# Fitting a minibinder to an ABM domain

How do you grip a surface that mixes oily side chains, charged groups and exposed backbone? Oily groups favor burial, while polar groups need a new partner for the water they give up. That is the problem posed by our target, an ABM domain-containing protein from Parvularculaceae.

Here is the target: MKKTTALAIAVLIALAAAPCGRNEAQAAPAPTDAAHLIIVFHVSEDRLGDFLPIMTGVNEDMAGEEGFMNAVVYRDADDPLTFTLIEQWESRALHEAHYERIVEAGGWANILAMLTQAPVLRYNDKL

And here is the starting minibinder, 81 residues long: SKYENVTEEELEEILERLEEDPDDISEEELDEYEEIAEAYYEENGIVDKIAGLLFEFNKNSLTKFEKRIYIRYIIKLLLSQ

Backbone model:
Amino acid sequence: MKKTTALAIAVLIALAAAPCGRNEAQAAPAPTDAAHLIIVFHVSEDRLGDFLPIMTGVNEDMAGEEGFMNAVVYRDADDPLTFTLIEQWESRALHEAHYERIVEAGGWANILAMLTQAPVLRYNDKL
Amino acid sequence: SKYENVTEEELEEILERLEEDPDDISEEELDEYEEIAEAYYEENGIVDKIAGLLFEFNKNSLTKFEKRIYIRYIIKLLLSQ
Repeated sequence: MKKTTALAIAVLIALAAAPCGRNEAQAAPAPTDAAHLIIVFHVSEDRLGDFLPIMTGVNEDMAGEEGFMNAVVYRDADDPLTFTLIEQWESRALHEAHYERIVEAGGWANILAMLTQAPVLRYNDKL
Repeated sequence: SKYENVTEEELEEILERLEEDPDDISEEELDEYEEIAEAYYEENGIVDKIAGLLFEFNKNSLTKFEKRIYIRYIIKLLLSQ
């Protein structure tokens, strides 16, 4: 039985992020060009046990990704199979690079296989 | 539908094209490549939940970059069958 999960695949993608910045990591003001993502997942009931650890671990798994700032996940209060993931990235370009990497590595396919319908992913402006 | 007898070699050529500079590829070309990939999928009787979902994914709100990513991935899935 393999112990490797979608979380392990996402972590492997993060290994390529080794920034060598000497500039202080400061609590930057909310940058006006930051990317704000909302992703809605509809999970199949028999895959919920595999999906939950991915959601609860998202901040730890993505911490090394260049440009990643923060993620919050919500589970729908009336539908326990619906999840909303909200992510903040330093720029849209940095999220697009991450997205391409997880698609190419197969991590996105692993997530898609847990779903009952295509996820909804949108880039948003913060008002 | 309007494409028939799509070959693996044709999909490989599209994949190579998609790995070139994205500024050279129009959205119209990307939409055509998706149609070609879907014709191959249907013609070869492929049953793949992920490819099926991706063909149904609403791409009208996606950027050209995002469309290229999904179409490349779809073709890689089809070639792995």

Every structure and every verdict on binding here is computed rather than measured. We compare each variant with the working design, the best one so far. Substitutions are always in the binder, and residues numbered above 81 always belong to the target.

## L54V+T63I

Under L54V+T63I, predicted affinity for the target holds steady. Both positions lie in the binder's loop, where valine shortens an oily side chain and isoleucine replaces a small polar one. Neither the starting design nor this variant can be placed reliably on the target, so we have no contacts to compare. We keep the starting design.

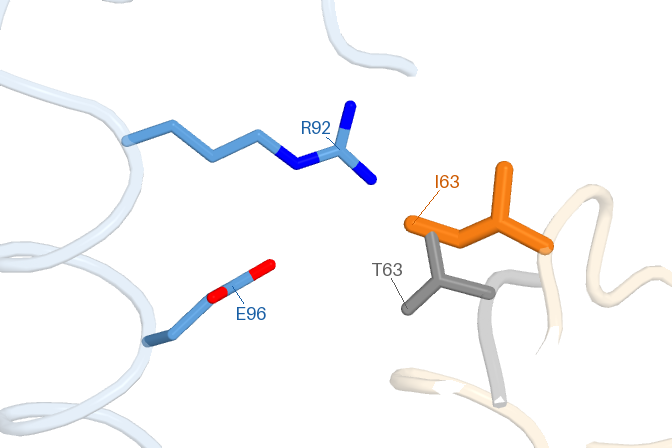
T63I near target R92 and E96, with the old side chain gray, the new one orange and target residues blue. The close-ups each come from a single predicted structure, whose polar contacts are dashed; only those that persist from model to model count as bonds in the text.

## K49T+F65A

The likely effect of K49T+F65A is that modelled binding gets weaker. The loop loses a positive charge, and helix 3 loses an aromatic ring. With no trustworthy placement before or after, contacts cannot tell us which loss matters. Neither substitution stays.

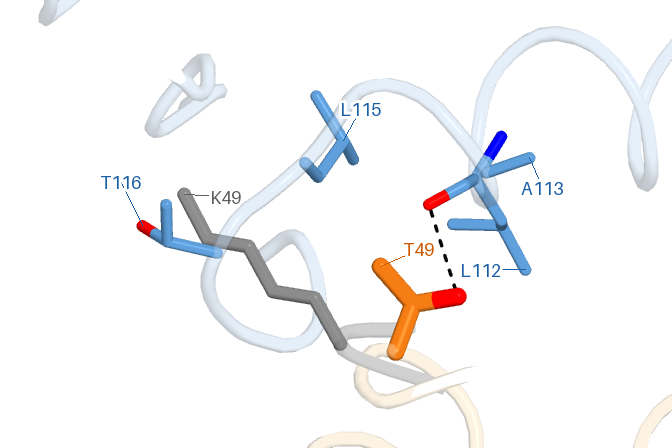
K49T, with the old binder laid onto the new pose, near target L112, A113, L115 and T116.

## L53I

Predicted binding by the L53I variant resembles that of the working design. This loop side chain keeps its size and oily character, and only its branch point moves. The new isoleucine just grazes target L112, apparently too lightly to matter, so we keep leucine.

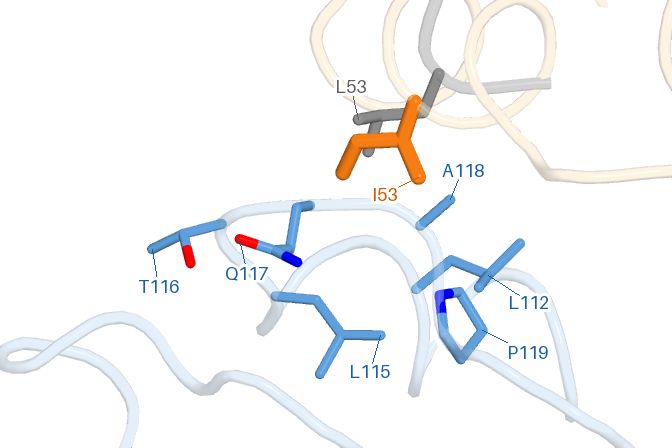
L53I beside target L112 and the stretch from L115 to P119.

## I50P

After I50P, binding to the target is predicted to improve greatly. The binder now has a credible position on the target, yet P50 itself makes no lasting contact, so direct packing does not explain the gain. Proline's ring restricts the backbone, and one inference is that it favors a loop shape that lets other residues engage. I50P enters the working design.

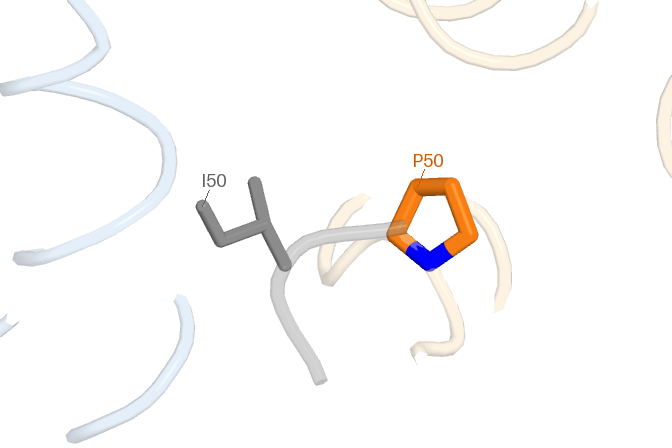
I50P, with the old binder overlaid on the new pose and no target residue near enough to draw.

## K59R+I69L

The modelled interaction made by K59R+I69L loses a great deal of strength against the working design. In the loop, the backbone of K59 hydrogen-bonds to target R122, whereas R59 holds no stable contact. On helix 3, L69 meets target Y99, E100 and V103, just as isoleucine does.

The binder also shifts. Despite new contacts elsewhere, its F55 leaves target L115 and Q117, and its S61 loses a backbone hydrogen bond with target L121. A displaced loop may be the cost, though we cannot assign it to either substitution. We discard both.

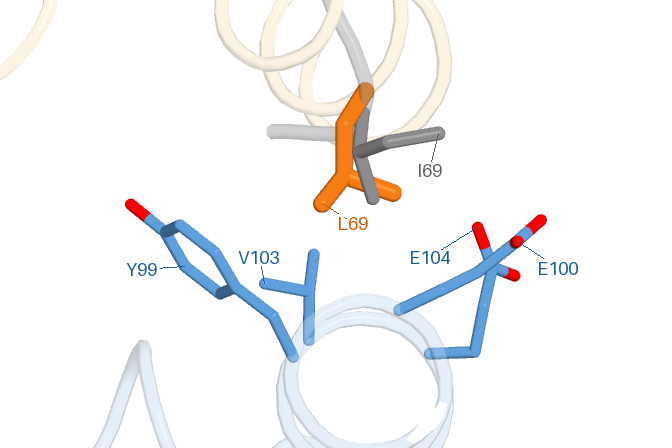
I69L among target Y99, E100, V103 and E104.

## D21E+E66Q

Computed against the working design, D21E+E66Q comes out positive for binding. Loop position 21 has no persistent target contact in either form. On helix 3, Q66 keeps glutamate's packing against target Y99 and L121 and its backbone bond to Y99, but trades contact with Y123 for a hydrogen bond to the L121 backbone. The backbone of binder L62 also gains a bond to target R122.

Glutamine's amide can donate a hydrogen bond, which a charged glutamate side chain cannot. That plausibly helps, although E66Q is not tested alone. Both substitutions carry forward.

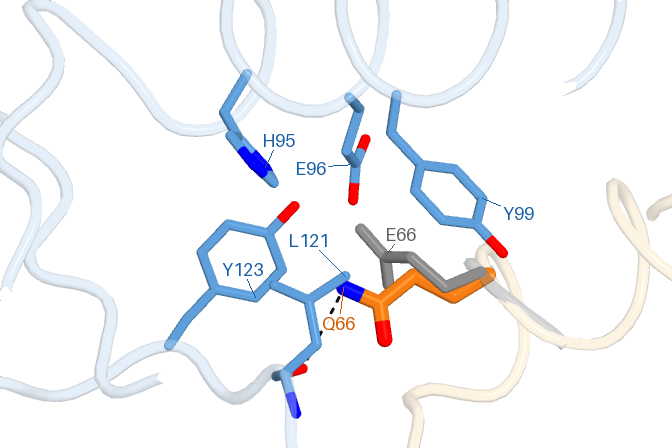
E66Q with target H95, E96, Y99, L121 and Y123.

## F57Q+K59H+F65S+Q66H

Under F57Q+K59H+F65S+Q66H, predicted affinity goes down sharply. In the loop, position 57 stops packing against target A118, and position 59 loses its bond to R122. On helix 3, S65 replaces aromatic packing against target E96 with hydrogen bonds to R92 and E96, while H66 bonds to Y123 instead of Y99 and L121.

Binder F55 also leaves target L112, L115 and T116, with L54 partly taking its place. The new contacts seem a poor exchange for the aromatic packing, and we keep none of these substitutions.

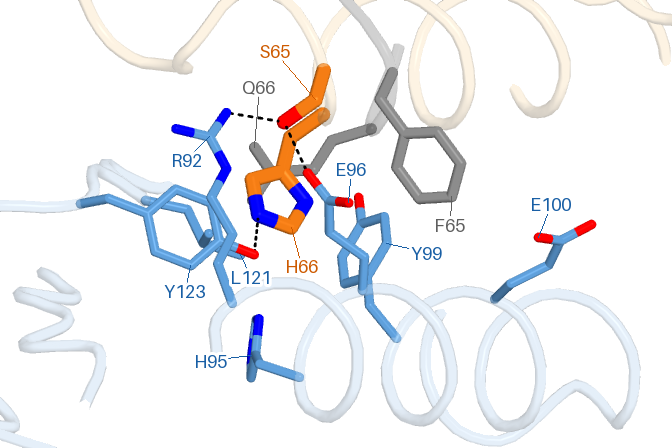
Q66H and F65S with target residues including R92, E96, Y99, L121 and Y123.

## P50K+Q66N+I69V+Y70A

The expected effect of P50K+Q66N+I69V+Y70A is weaker binding. K50 reaches target A109 and hydrogen-bonds to N110, and V69 keeps isoleucine's partners. But the shorter N66 loses target L121 while bonding to Y123, and A70 gives up tyrosine's packing against W108 and L112. The binder shifts, again dislodging F55. A looser loop and smaller side chains on helix 3 could both contribute. The working design stands.

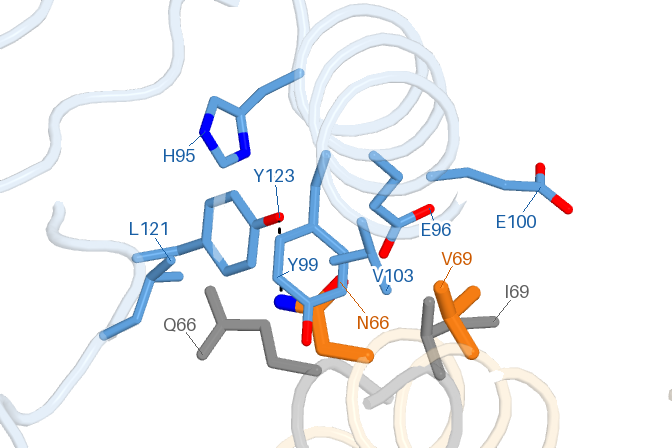
Q66N and I69V with target residues including Y99, E100, V103, L121 and Y123.

## L53K

Predicted binding by the L53K variant trails far behind that of the working design. Leucine rests against target A109, while lysine moves to A113 and hydrogen-bonds to the backbones of A113 and L115. Binder F57 gains target Q117, but F55 loses L112, L115 and T116. Here a single substitution is responsible, and it suggests that new hydrogen bonds cannot repay the disturbed packing nearby. L53 stays.

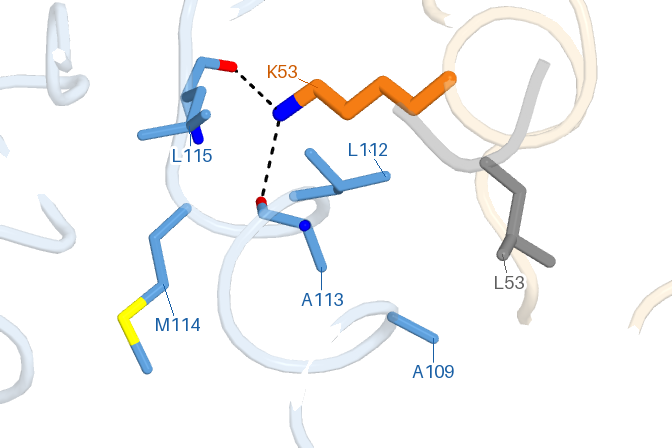
L53K near target A109 and the stretch from L112 to L115.

## G52W+K59L

After G52W+K59L, modelled binding to the target is greatly reduced. For all its bulk, W52 only brushes target L112 and A113, little more than glycine does. L59 lacks the backbone bond to target R122, and binder F55 again comes off L112, L115 and T116. Either substitution might distort the loop, since glycine permits unusual backbone angles and position 59 helps tether it. We take neither.

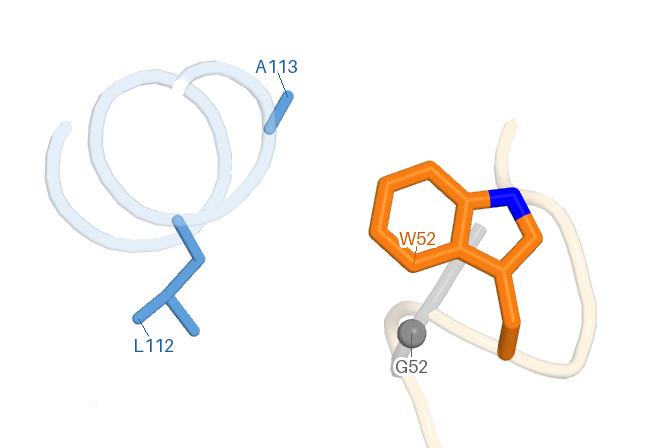
G52W near target L112 and A113, with the old binder superimposed on the new pose.

## A51M+L53M

The interaction made by A51M+L53M is predicted to keep the strength of the working design. Position 51 loses its faint touch on target L112 and A113, and position 53 exchanges packing against A109 for glancing contact with L112 and L115. Set beside L53K, this suggests that staying nonpolar at 53 matters more than touching A109. With no gain, the working design is unchanged.

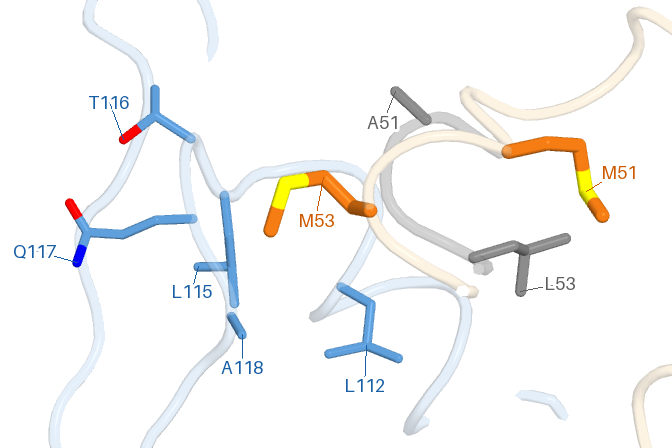
A51M and L53M near target L112 and L115 through A118, with the old binder laid onto the new pose.

## I69A

Computed against the working design, I69A is negative for binding. Isoleucine spans Y99, E100 and V103 on the target's helix, while alanine reaches only Y99. Leucine and valine preserve that whole span in the earlier variants, so covering this patch appears to take more than a methyl group. We retain I69.

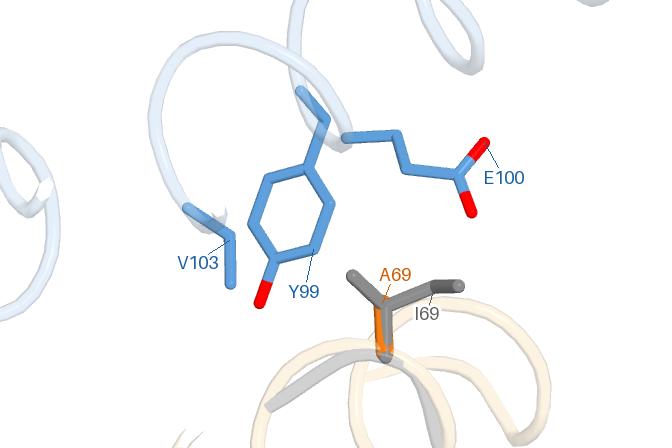
I69A facing target Y99, E100 and V103.

## G52R+L53Q+F65P+Y73Q

Under G52R+L53Q+F65P+Y73Q, predicted affinity falls steeply, and the binder no longer has a dependable placement. In the working design, L53 lies against target A109, F65 against E96, and Y73 against V103, G106 and A109. The variant removes those side chains, adds a charge to the loop and puts proline into helix 3, where it may strain the backbone. We cannot separate these effects, and all are set aside.

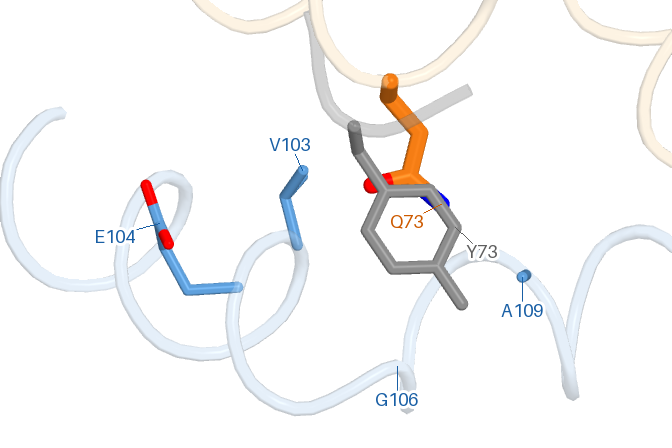
Y73Q with target V103, E104, G106 and A109.

## E43Q+L62F+Q66M+Y70L

The likely effect of E43Q+L62F+Q66M+Y70L is that modelled binding gets stronger. F62 keeps the loop's backbone bond to target R122 and adds packing against W108, P119 and L121. The smaller L70 retains target L112 but lets go of W108. M66 gives up the hydrogen bond to target L121 and lies against Y99, L121 and Y123. Position 43, on helix 2, remains without a stable contact.

Elsewhere, binder F57 gains target L112, S61 gains V120, and Y73 gains E104. Fuller nonpolar packing is a reasonable explanation, though no one substitution can claim it. All four join the working design.

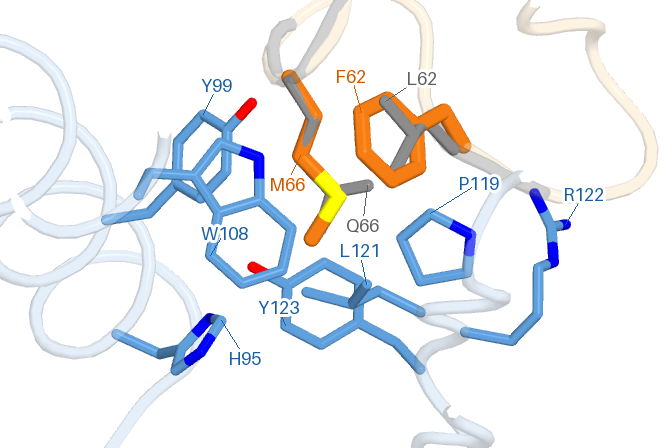
Q66M and L62F with target residues including Y99, W108, P119, L121, R122 and Y123.

## A51Y+S61Y

Predicted binding by the A51Y+S61Y variant trails that of the working design. A51 now nestles against target A109 and A113, contacts that tyrosine loses. Y61 still touches target V120 but lacks serine's backbone pairing with L121, and binder F55 leaves target L115, T116 and Q117. One or both rings may be too bulky for the loop to lie close. We keep the small residues.

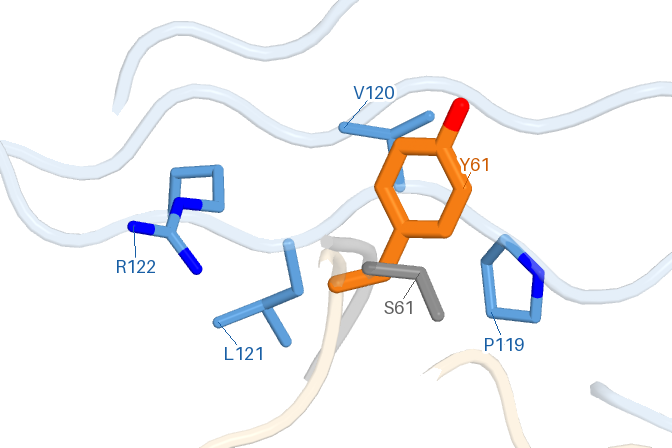
S61Y alongside target P119, V120, L121 and R122.

## G52F+M66L

After G52F+M66L, computed binding to the target is reduced. F52 gains packing against target A109 and L112, but binder A51 loses A109. L66 keeps target Y99 and L121 but misses Y123, which the longer methionine reaches. Binder F57 also loses target P119, and F62 its backbone bond to R122. These scattered losses seem to outweigh the new ring's contribution, and neither substitution stays.

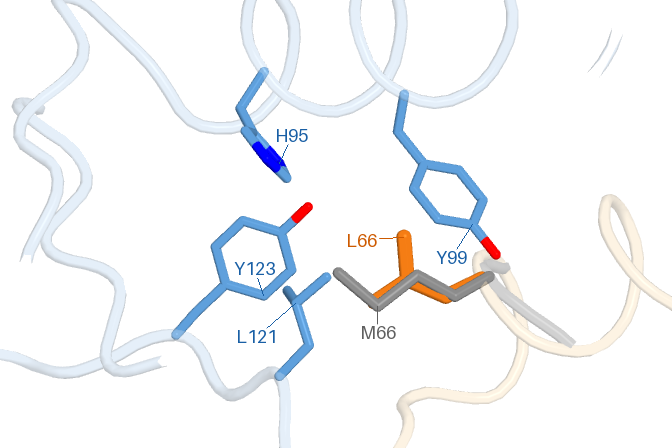
M66L among target H95, Y99, L121 and Y123.

## N60Q

The modelled interaction made by N60Q keeps the strength of the working design. Both amides sit in the loop and only skim target V120 and R122, so the extra methylene appears to add nothing. We keep N60.

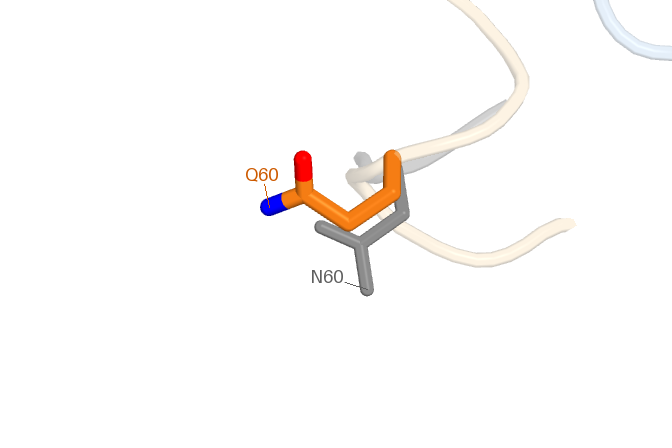
N60Q, with no target residue close enough to be drawn.

## Taken together: D21E+E43Q+I50P+L62F+E66M+Y70L

The best design overall carries these six substitutions, with position 66 reaching methionine by way of glutamine. It is predicted to bind far better than the start, with a confidently modelled interface.

Here is its sequence: SKYENVTEEELEEILERLEEEPDDISEEELDEYEEIAEAYYEQNGIVDKPAGLLFEFNKNSFTKFMKRILIRYIIKLLLSQ

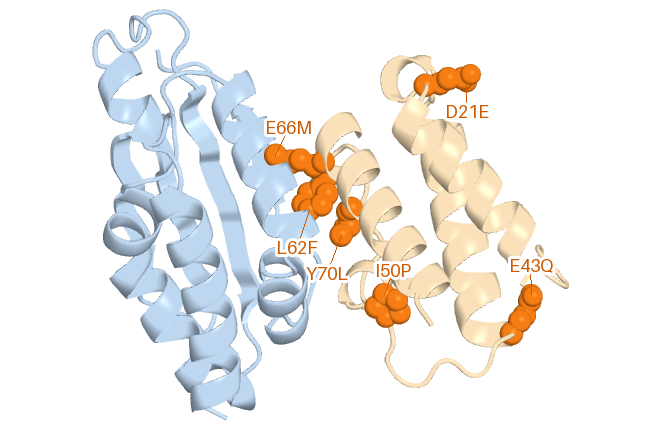
The whole final complex, with the target pale blue, the binder pale orange and side chains that differ from the start as orange spheres.

So what does this target want? First, the predictions favor a binder loop with proline at 50, probably for shape, and aromatic side chains for packing. F55 covers target L115 through A118, F57 meets L112, A118 and P119, and F62 meets W108, P119 and L121. Small residues suit 51 and 61. The S61 backbone pairs with target L121, while the backbones of K59 and F62 bond to R122.

Second, they favor substantial nonpolar side chains on helix 3: a long, flexible M66 against target Y99, L121 and Y123, a branched I69 across Y99, E100 and V103, and L70 against L112. The binder's F65 and Y73 rings flank these, and its positive R72 and K76 form salt bridges, R72 with target E100 and E104 and K76 with E104, though neither charge is tested by substitution.

The predictions argue against lysine at 53 and alanine at 69. Less directly, because those variants carry other substitutions too, they disfavor replacing K59 or G52, or putting tyrosine at 51 and 61. Above all, they warn against gaining a contact at the cost of unseating F55, a recurring feature of the variants predicted to bind more weakly.